Target, a nucleotide kinase from Bdelloidea: MVDIIFIGGSPGSGKTSVCNLINQDKSWVLIDFGWLREFHLNREWSNTSDEEEHMSFENLIFILKNYHRYGYKNVLVNDLSDERLSQLSNYLSSDEFKYLIITLTVGNDDILKQRVLEPTRDSGFRNFERAIEVNRNIRQRELVRNEVQLDNTRMTVKETAEKVLEILEEFQKKL

Starting design, a 70-residue minibinder: GLKPYDPNNYDDLDNQAAGLLQMYEENAAEHMELAQEKKAAGDPSGARLEKRVKEFQAWLAQWRKFLDAH

Computed backbone of the complex, before any changes:
């Protein structure tokens, strides 16, 4: 059993769709970091400062530690920014927390652009140039502790979700 | 200002968890009101906001249920 599963990747990589599909079948807690950022402030919210992101990240860490104290396992966390993944070990001690990071990547910029611009996406984010930049940075950087990257360029959401569960099972066998 | 928390004091952690949950519950309710206002004005972002707030509220309800059972 793992305590926490982080699903990462650029906008358009399929993170939210994969998390929702997995959660249709599982009774796991699902937390979207975007909720913590968006709803940290009252309805008049219009500020996206670095300080507010940092406060929201501290809130996430507190919430995750709280679930851990109560014995929750397989807490699924969607949409934590890529830059925060390398910082997790500073806040979640490996002696106390067993966590897995699965970062979705797209190996073709045109496919990622199509996904970002898909009219039926629930997200309002349409900046495909930023999405391509984030995806390239993920593909080029070194792996973070406990991270597996999953290229889903030629995979459906269902196939991706199935592979995520397979990766989790293999990780659990090695614990 | 935010109340400082002490990670080594479990009573303090439980109180902080309850406070944080209440803050998010209140903010979610305010955003739901905003979503309804936008829908009434014909702003398509209202339906998107409503969906996001409902998803968030579903998670908050799970958290509230657990804290109440604790």
């Amino acid at each position: 059993m793992v305590d926490i599963i982080f699903i990462g990747g650029s906008p358009g990589s399929g993170k939210t769709s994969v998390c929702n599909l997995i959660n249709q079948d599982k009774s796991w807690v699902l937390i979207d970091f975007g909720w913590l950022r968006e709803f940290h402030l009252n309805r008049e919210w219009s500020n996206t400062s670095d300080e507010e992101e940092h406060m929201s990240f501290e809130n996430l860490i507190f919430i995750l530690k709280n679930y851990h104290r109560y014995g929750y396992k397989n807490v699924l966390v969607n949409d934590l920014s890529d830059e925060r993944l390398s910082q997790l070990s500073n806040y979640l001690s490996s002696d106390e927390f067993k966590y897995l990071i699965i970062t979705l990547t797209v190996g073709n910029d045109d496919i990622l652009k199509q996904r970002v611009l898909e009219p039926t996406r629930d997200s309002g984010f349409r900046n495909f140039e930023r999405a391509i930049e984030v995806n390239r940075n993920i593909r080029q950087r070194e792996l973070v502790r406990n991270e597996v990257q999953l290229d889903n360029t030629r995979m459906t959401v269902k196939e991706t979700a199935e592979k995520v569960l397979e990766i989790l099972e293999e990780f659990q066998k090695k614990l | 200002g935010l109340k400082p928390y002490d990670p080594n004091n479990y009573d303090d952690l439980d109180n902080q968890a309850a406070g944080l949950l209440q803050m998010y519950e209140e903010n979610a309710a305010e955003h739901m009101e905003l979503a309804q206002e936008k829908k009434a004005a014909g702003d398509p972002s209202g339906a998107r906001l409503e969906k996001r707030v409902k998803e968030f509220q579903a998670w908050l309800a799970q958290w509230r249920k657990f804290l109440d059972a604790h």

The binder lays two helices across a target surface that includes aromatic W35, F39, F62, Y67 and Y70, with a polar loop around R43 to one side. All structures and outcomes here come from computation, not measurement. Every mutation is in the binder, and each mutant is compared with the parent, the best design so far.

## Mutant 1

Does binding survive E30R and H70Q intact?

Prediction: Yes, and it improves. Binder E30 touched target R43 and hydrogen-bonded to its backbone; R30 lies against target N42 instead. Binder H31 now bonds to that backbone, though binder E37 loses its salt bridge to R43. Q70, like the histidine, rests on target Y70. The rearranged loop contacts may explain the gain, but neither mutation is isolated. Both carry forward.

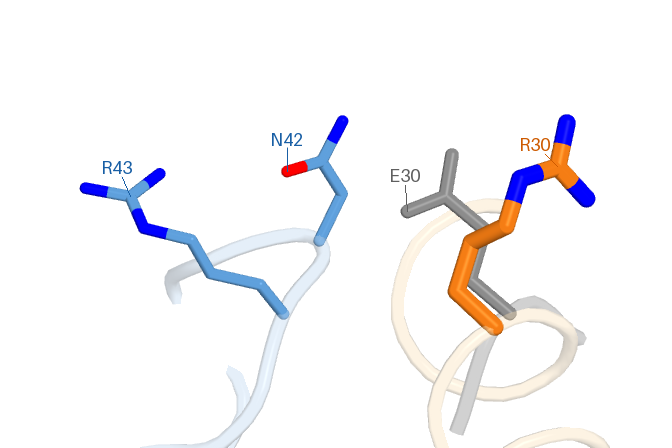
E30R beside target N42 and R43, with the old side chain gray, the new one orange and target residues blue. In every panel, a dashed line is a polar contact in that particular model; the discussion ignores those that don't recur across predictions.

## Mutant 2

Where does the N27L, W63F mutant stand relative to the parent?

Prediction: Behind it. Binder N27 hydrogen-bonded to the backbone of target F39 and H40; leucine cannot, and merely touches F39. In the second helix, F63 meets target Y67 where tryptophan met target I63. The lost bonds are a plausible cost, though either mutation could contribute.

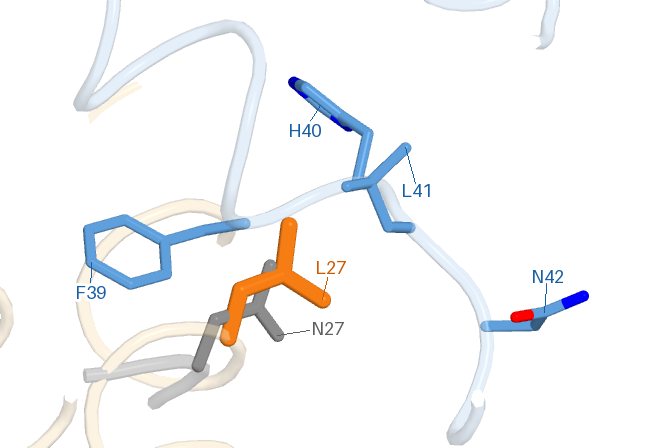
N27L with target F39, H40, L41 and N42.

## Mutant 3

Would N27L with W59L compromise the binder's hold?

Prediction: Yes, severely, and the model cannot place the binder reliably. Binder W59 lay among target I31, W35, L36 and I63 and hydrogen-bonded to target Y67. Leucine is smaller and cannot make that bond. Since N27L did less harm with its previous partner, suspicion falls on W59L.

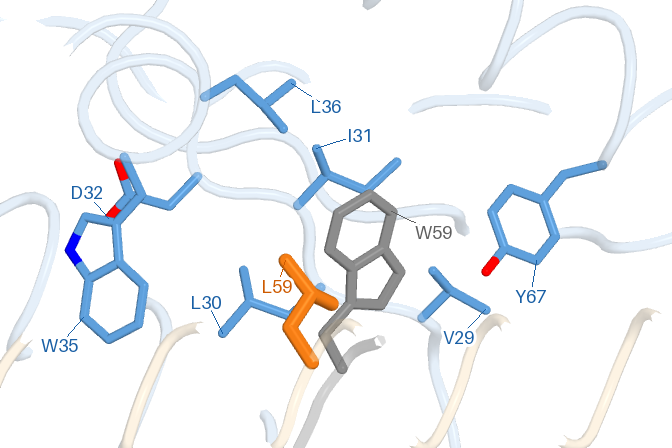
W59L with target I31, W35, L36 and Y67.

## Mutant 4

With H31V and W59F, is binding tightened or loosened?

Prediction: Loosened, by the look of it. Binder V31 still touches target F39 but lacks histidine's bond to the target R43 backbone. F59 reaches target I31, W35 and Y67, yet loses L36, I63 and the hydrogen bond. A smaller ring seems only a partial substitute, although the valine may share the blame.

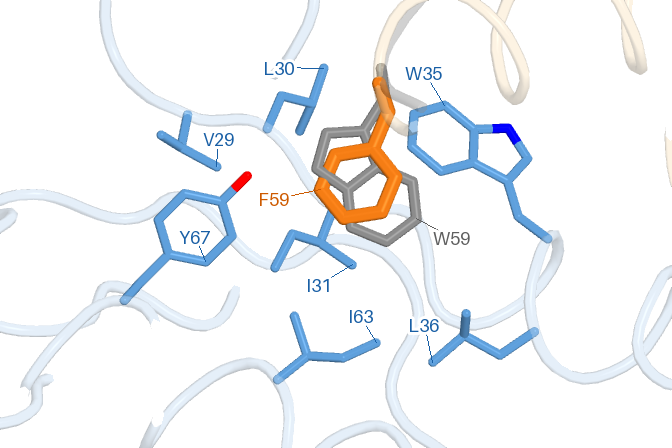
W59F with target I31, W35, L36, I63 and Y67.

## Mutant 5

Would the Y10I, R30K mutant bind less well than the parent?

Prediction: No, about as well. Binder I10 takes over tyrosine's contact with target R69, and K30 keeps arginine's positive charge and its contact with target N42. Neither contact appears to need the original side chain. The parent stays.

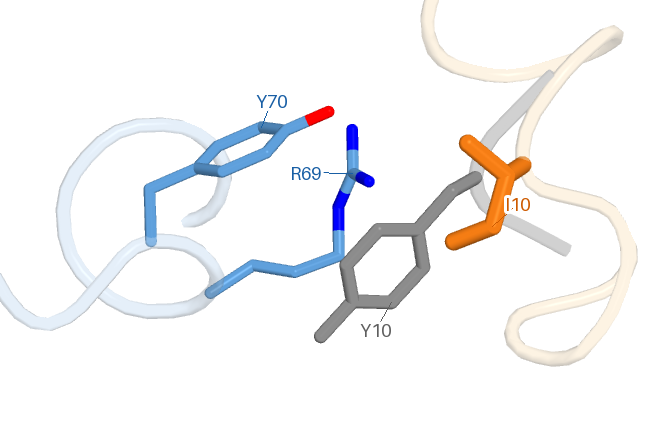
Y10I beside target R69 and Y70.

## Mutant 6

Does binding come through H31I and W59Y intact?

Prediction: No, it weakens greatly. Binder I31 touches target F39 and R43 without histidine's backbone bond. Y59 preserves the hydrogen bond to target Y67 but no longer reaches target L36 or I63. That bond alone is apparently not enough, though the contacts do not explain why this pair fares worse than H31V with W59F.

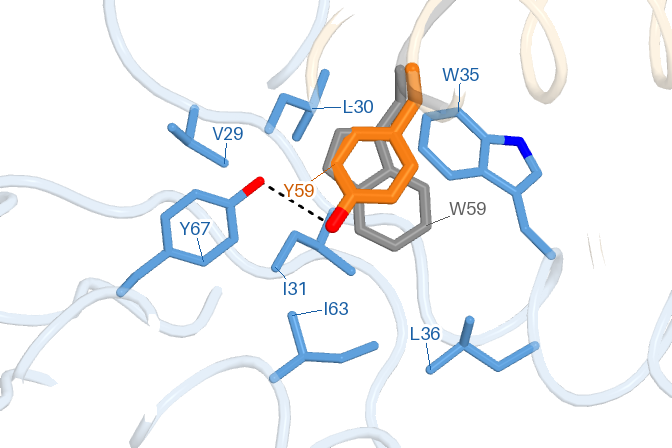
W59Y with target I31, W35, L36, I63 and Y67.

## Mutant 7

How does the A17N, K38E mutant compare with the parent?

Prediction: Far behind. Binder A17 sat against target F62; the larger, polar asparagine bonds to target N66 instead, and binder D14 loses its bond to target Y70. K38E turns a salt bridge with target E44 into a meeting of negative charges. Repulsion, poorer fit or both could be responsible.

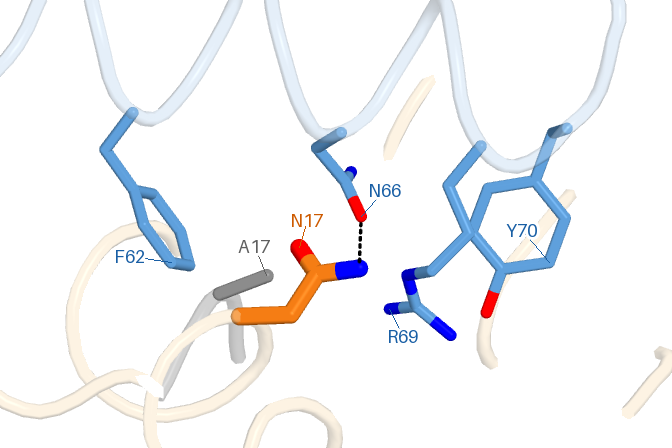
A17N with target F62, N66, R69 and Y70.

## Mutant 8

Are W59E and L67D likely to compromise the hold?

Prediction: Yes, badly, leaving no dependable model of the complex. Binder L67 only grazed target N66, whereas W59 filled a largely hydrophobic pocket. Burying a carboxylate there would be costly, making W59E the likelier cause.

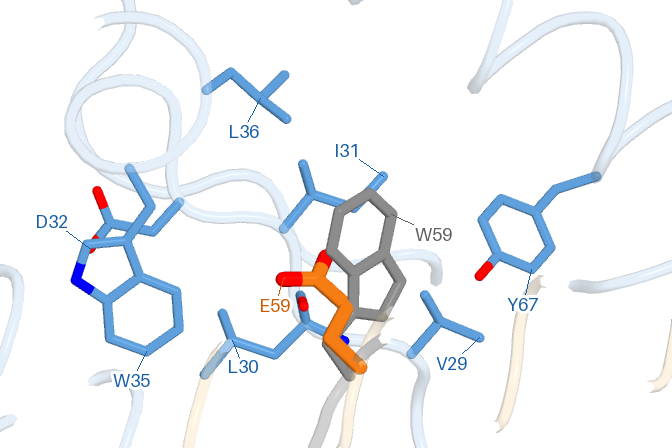
W59E with target I31, W35, L36 and Y67.

## Mutant 9

Do L13P and H31F tighten or loosen binding?

Prediction: They appear to tighten it. Binder P13 keeps leucine's contact with target R69. F31 gives up histidine's backbone bond but spreads across target F39, N42, R43, E44 and W45. Binder L49 also reaches W45, and binder W63 gains a bond to target N66. The broader aromatic contact plausibly helps, although proline's share is unknown. Both mutations join the parent.

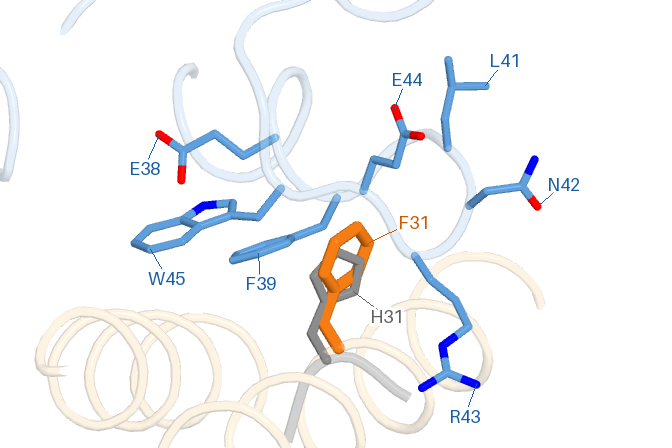
H31F with target F39, N42, R43, E44 and W45.

## Mutant 10

Would the Y24E, R52Q mutant bind less well than this parent?

Prediction: Yes, far less well, with no trustworthy binding arrangement. Binder Y24 lay against target L36 and F39 and bonded to target N59. Binder R52 formed salt bridges with target D32 and E38. The mutations replace an aromatic ring with an acid and remove a complementary charge; either might be damaging.

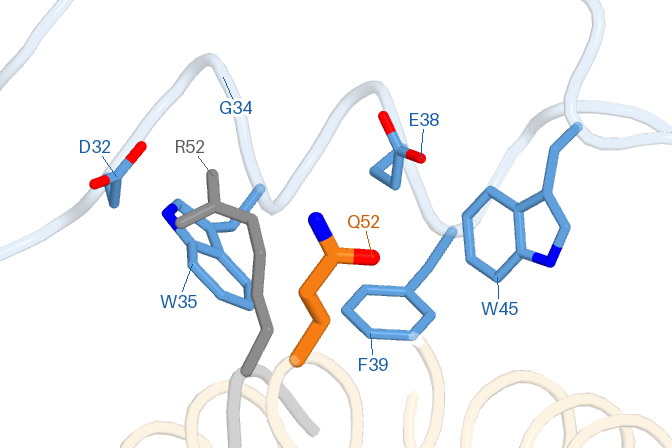
R52Q with target D32, W35, E38 and F39.

## Mutant 11

Does binding survive E33N and F66Y?

Prediction: Yes, essentially intact. Binder E33 only brushed target R43, and asparagine makes no lasting contact. Y66 stays against target Y67 and Y72 while losing Y70, so this spot seems to accept either ring. Neither mutation is kept.

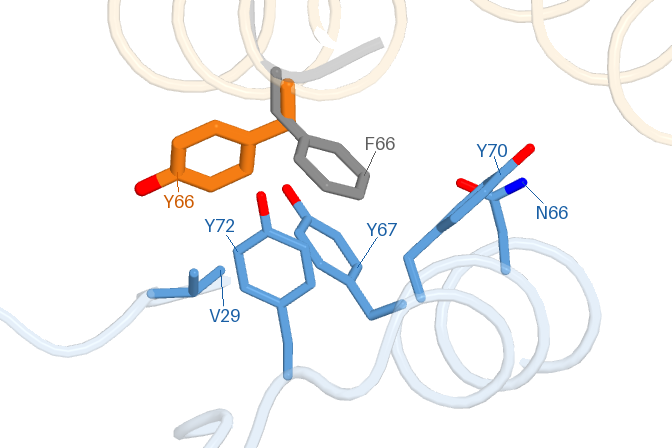
F66Y with target Y67, Y70 and Y72.

## Mutant 12

Where do Q16K and M23F leave the binder?

Prediction: Level with the parent, which stays. Binder K16 lies on target F62 as glutamine did. F23 settles against target H40 and L41, where methionine made scant contact, while binder F31 loses target N42. Added contact need not mean a net gain.

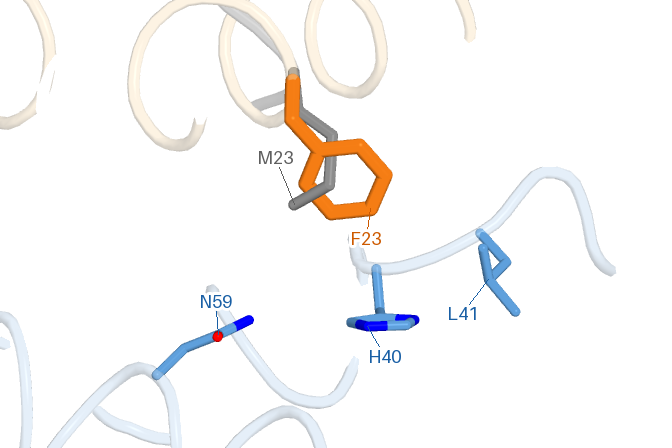
M23F with target H40, L41 and N59.

## Mutant 13

Would L34R and L67I compromise the hold?

Prediction: Yes, probably by a lot. Both binder leucines barely reached the target. R34 adds a bond to the backbone of target N42, and I67 has no stable contact. Meanwhile binder F31 and L49 lose target W45, and binder R52 loses target W35. Disturbed packing around these tryptophans may outweigh the new bond.

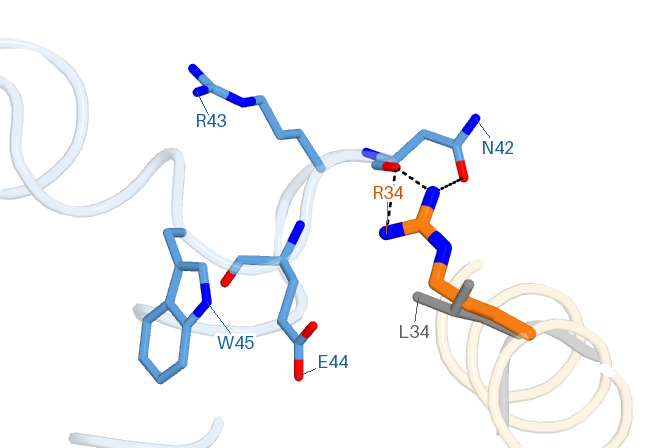
L34R with target N42, R43, E44 and W45.

## Mutant 14

With Q16K and R30E, is binding tighter or looser?

Prediction: Seemingly neither. Binder K16 again touches target F62. R30 hardly reached target R43, whereas glutamate forms a salt bridge and a backbone hydrogen bond with it. Binder N27 loses its bond to target H40, however, perhaps offsetting the gain. The parent is unchanged.

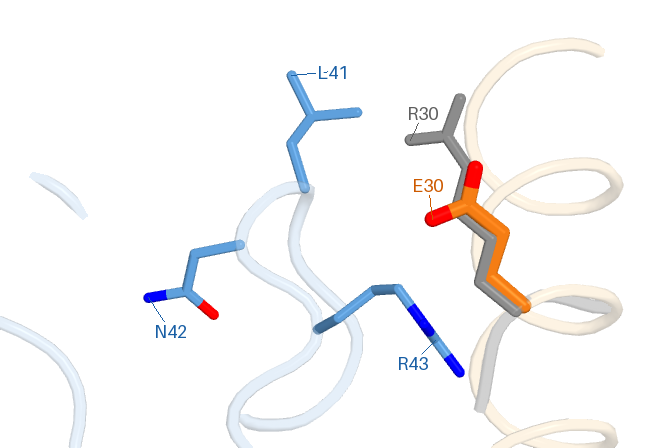
R30E with target L41, N42 and R43.

## Mutant 15

Would the Q16E, F56Y mutant bind less well than the parent?

Prediction: Yes, much less well. Binder E16 still meets target F62, and Y56 still meets target W35 and F39. The small losses elsewhere also occurred in mutant 14, so contacts do not explain the drop. A charge or hydroxyl against these aromatic surfaces may be unfavorable.

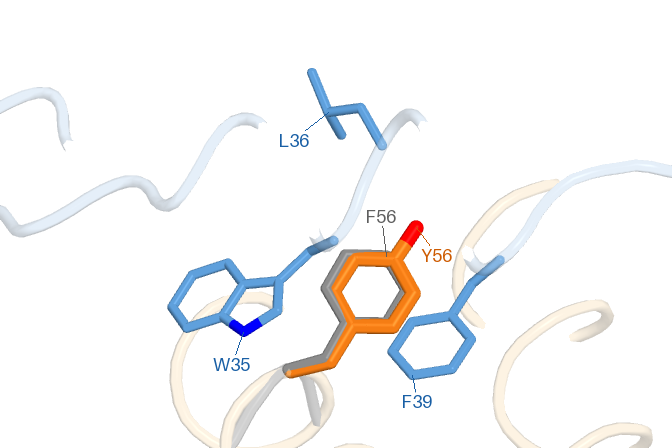
F56Y with target W35, L36 and F39.

## Mutant 16

Does binding survive R52Q and Q70L intact?

Prediction: No, it weakens sharply. Binder L70 keeps the contact with target Y70. Q52 retains only target F39, losing arginine's contact with W35 and its salt bridges to D32 and E38. Together with mutant 10, this points toward R52, though it is never changed alone.

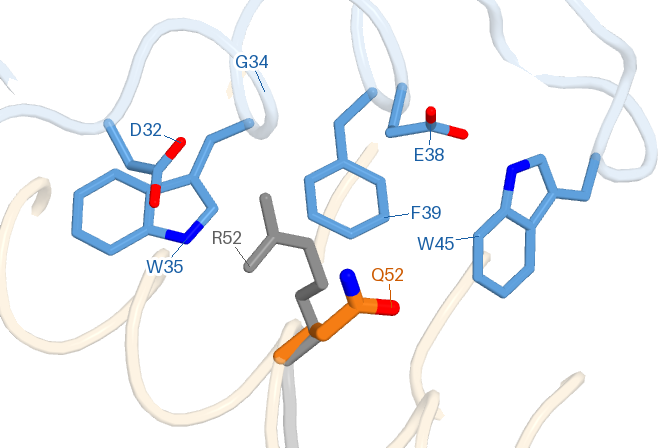
R52Q with target D32, W35, E38 and F39.

## What this target wants

The best design is mutant 9, which carries L13P, E30R, H31F and H70Q and is predicted to bind far better than the start.

Final sequence: GLKPYDPNNYDDPDNQAAGLLQMYEENAARFMELAQEKKAAGDPSGARLEKRVKEFQAWLAQWRKFLDAQ

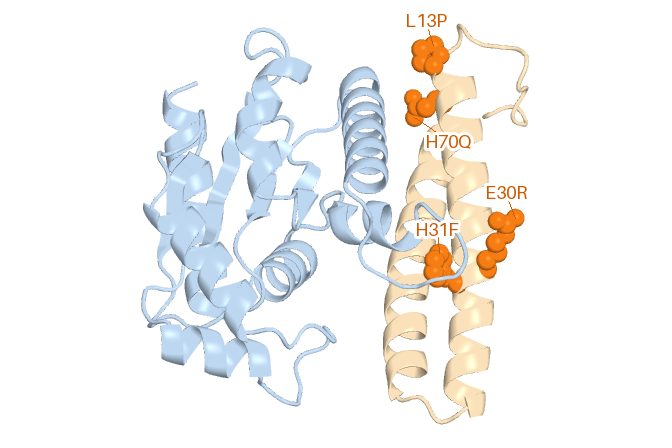
The final complex, with the target pale blue, the binder pale orange and side chains that differ from the start as orange spheres.

Because mutations came in pairs, preferences at single positions are inferences. The predictions favor tryptophan at binder 59, filling the pocket of target I31, W35, L36 and I63 while bonding to Y67. They favor arginine at binder 52, facing target D32 and E38, and phenylalanine at binder 31, spanning target F39 to W45.

Around these, they favor keeping binder Y24 and F56 against target F39, binder N27 for its backbone bonds, a small A17 against target F62, and leucine at binder 34. Binder positions 10, 23, 30, 33 and 66 appear more forgiving, and position 16 accepts lysine.

The predictions argue against shrinking binder W59, removing the charge at binder 52, placing an acid opposite target E44, or adding polar groups to the hydrophobic center of the interface.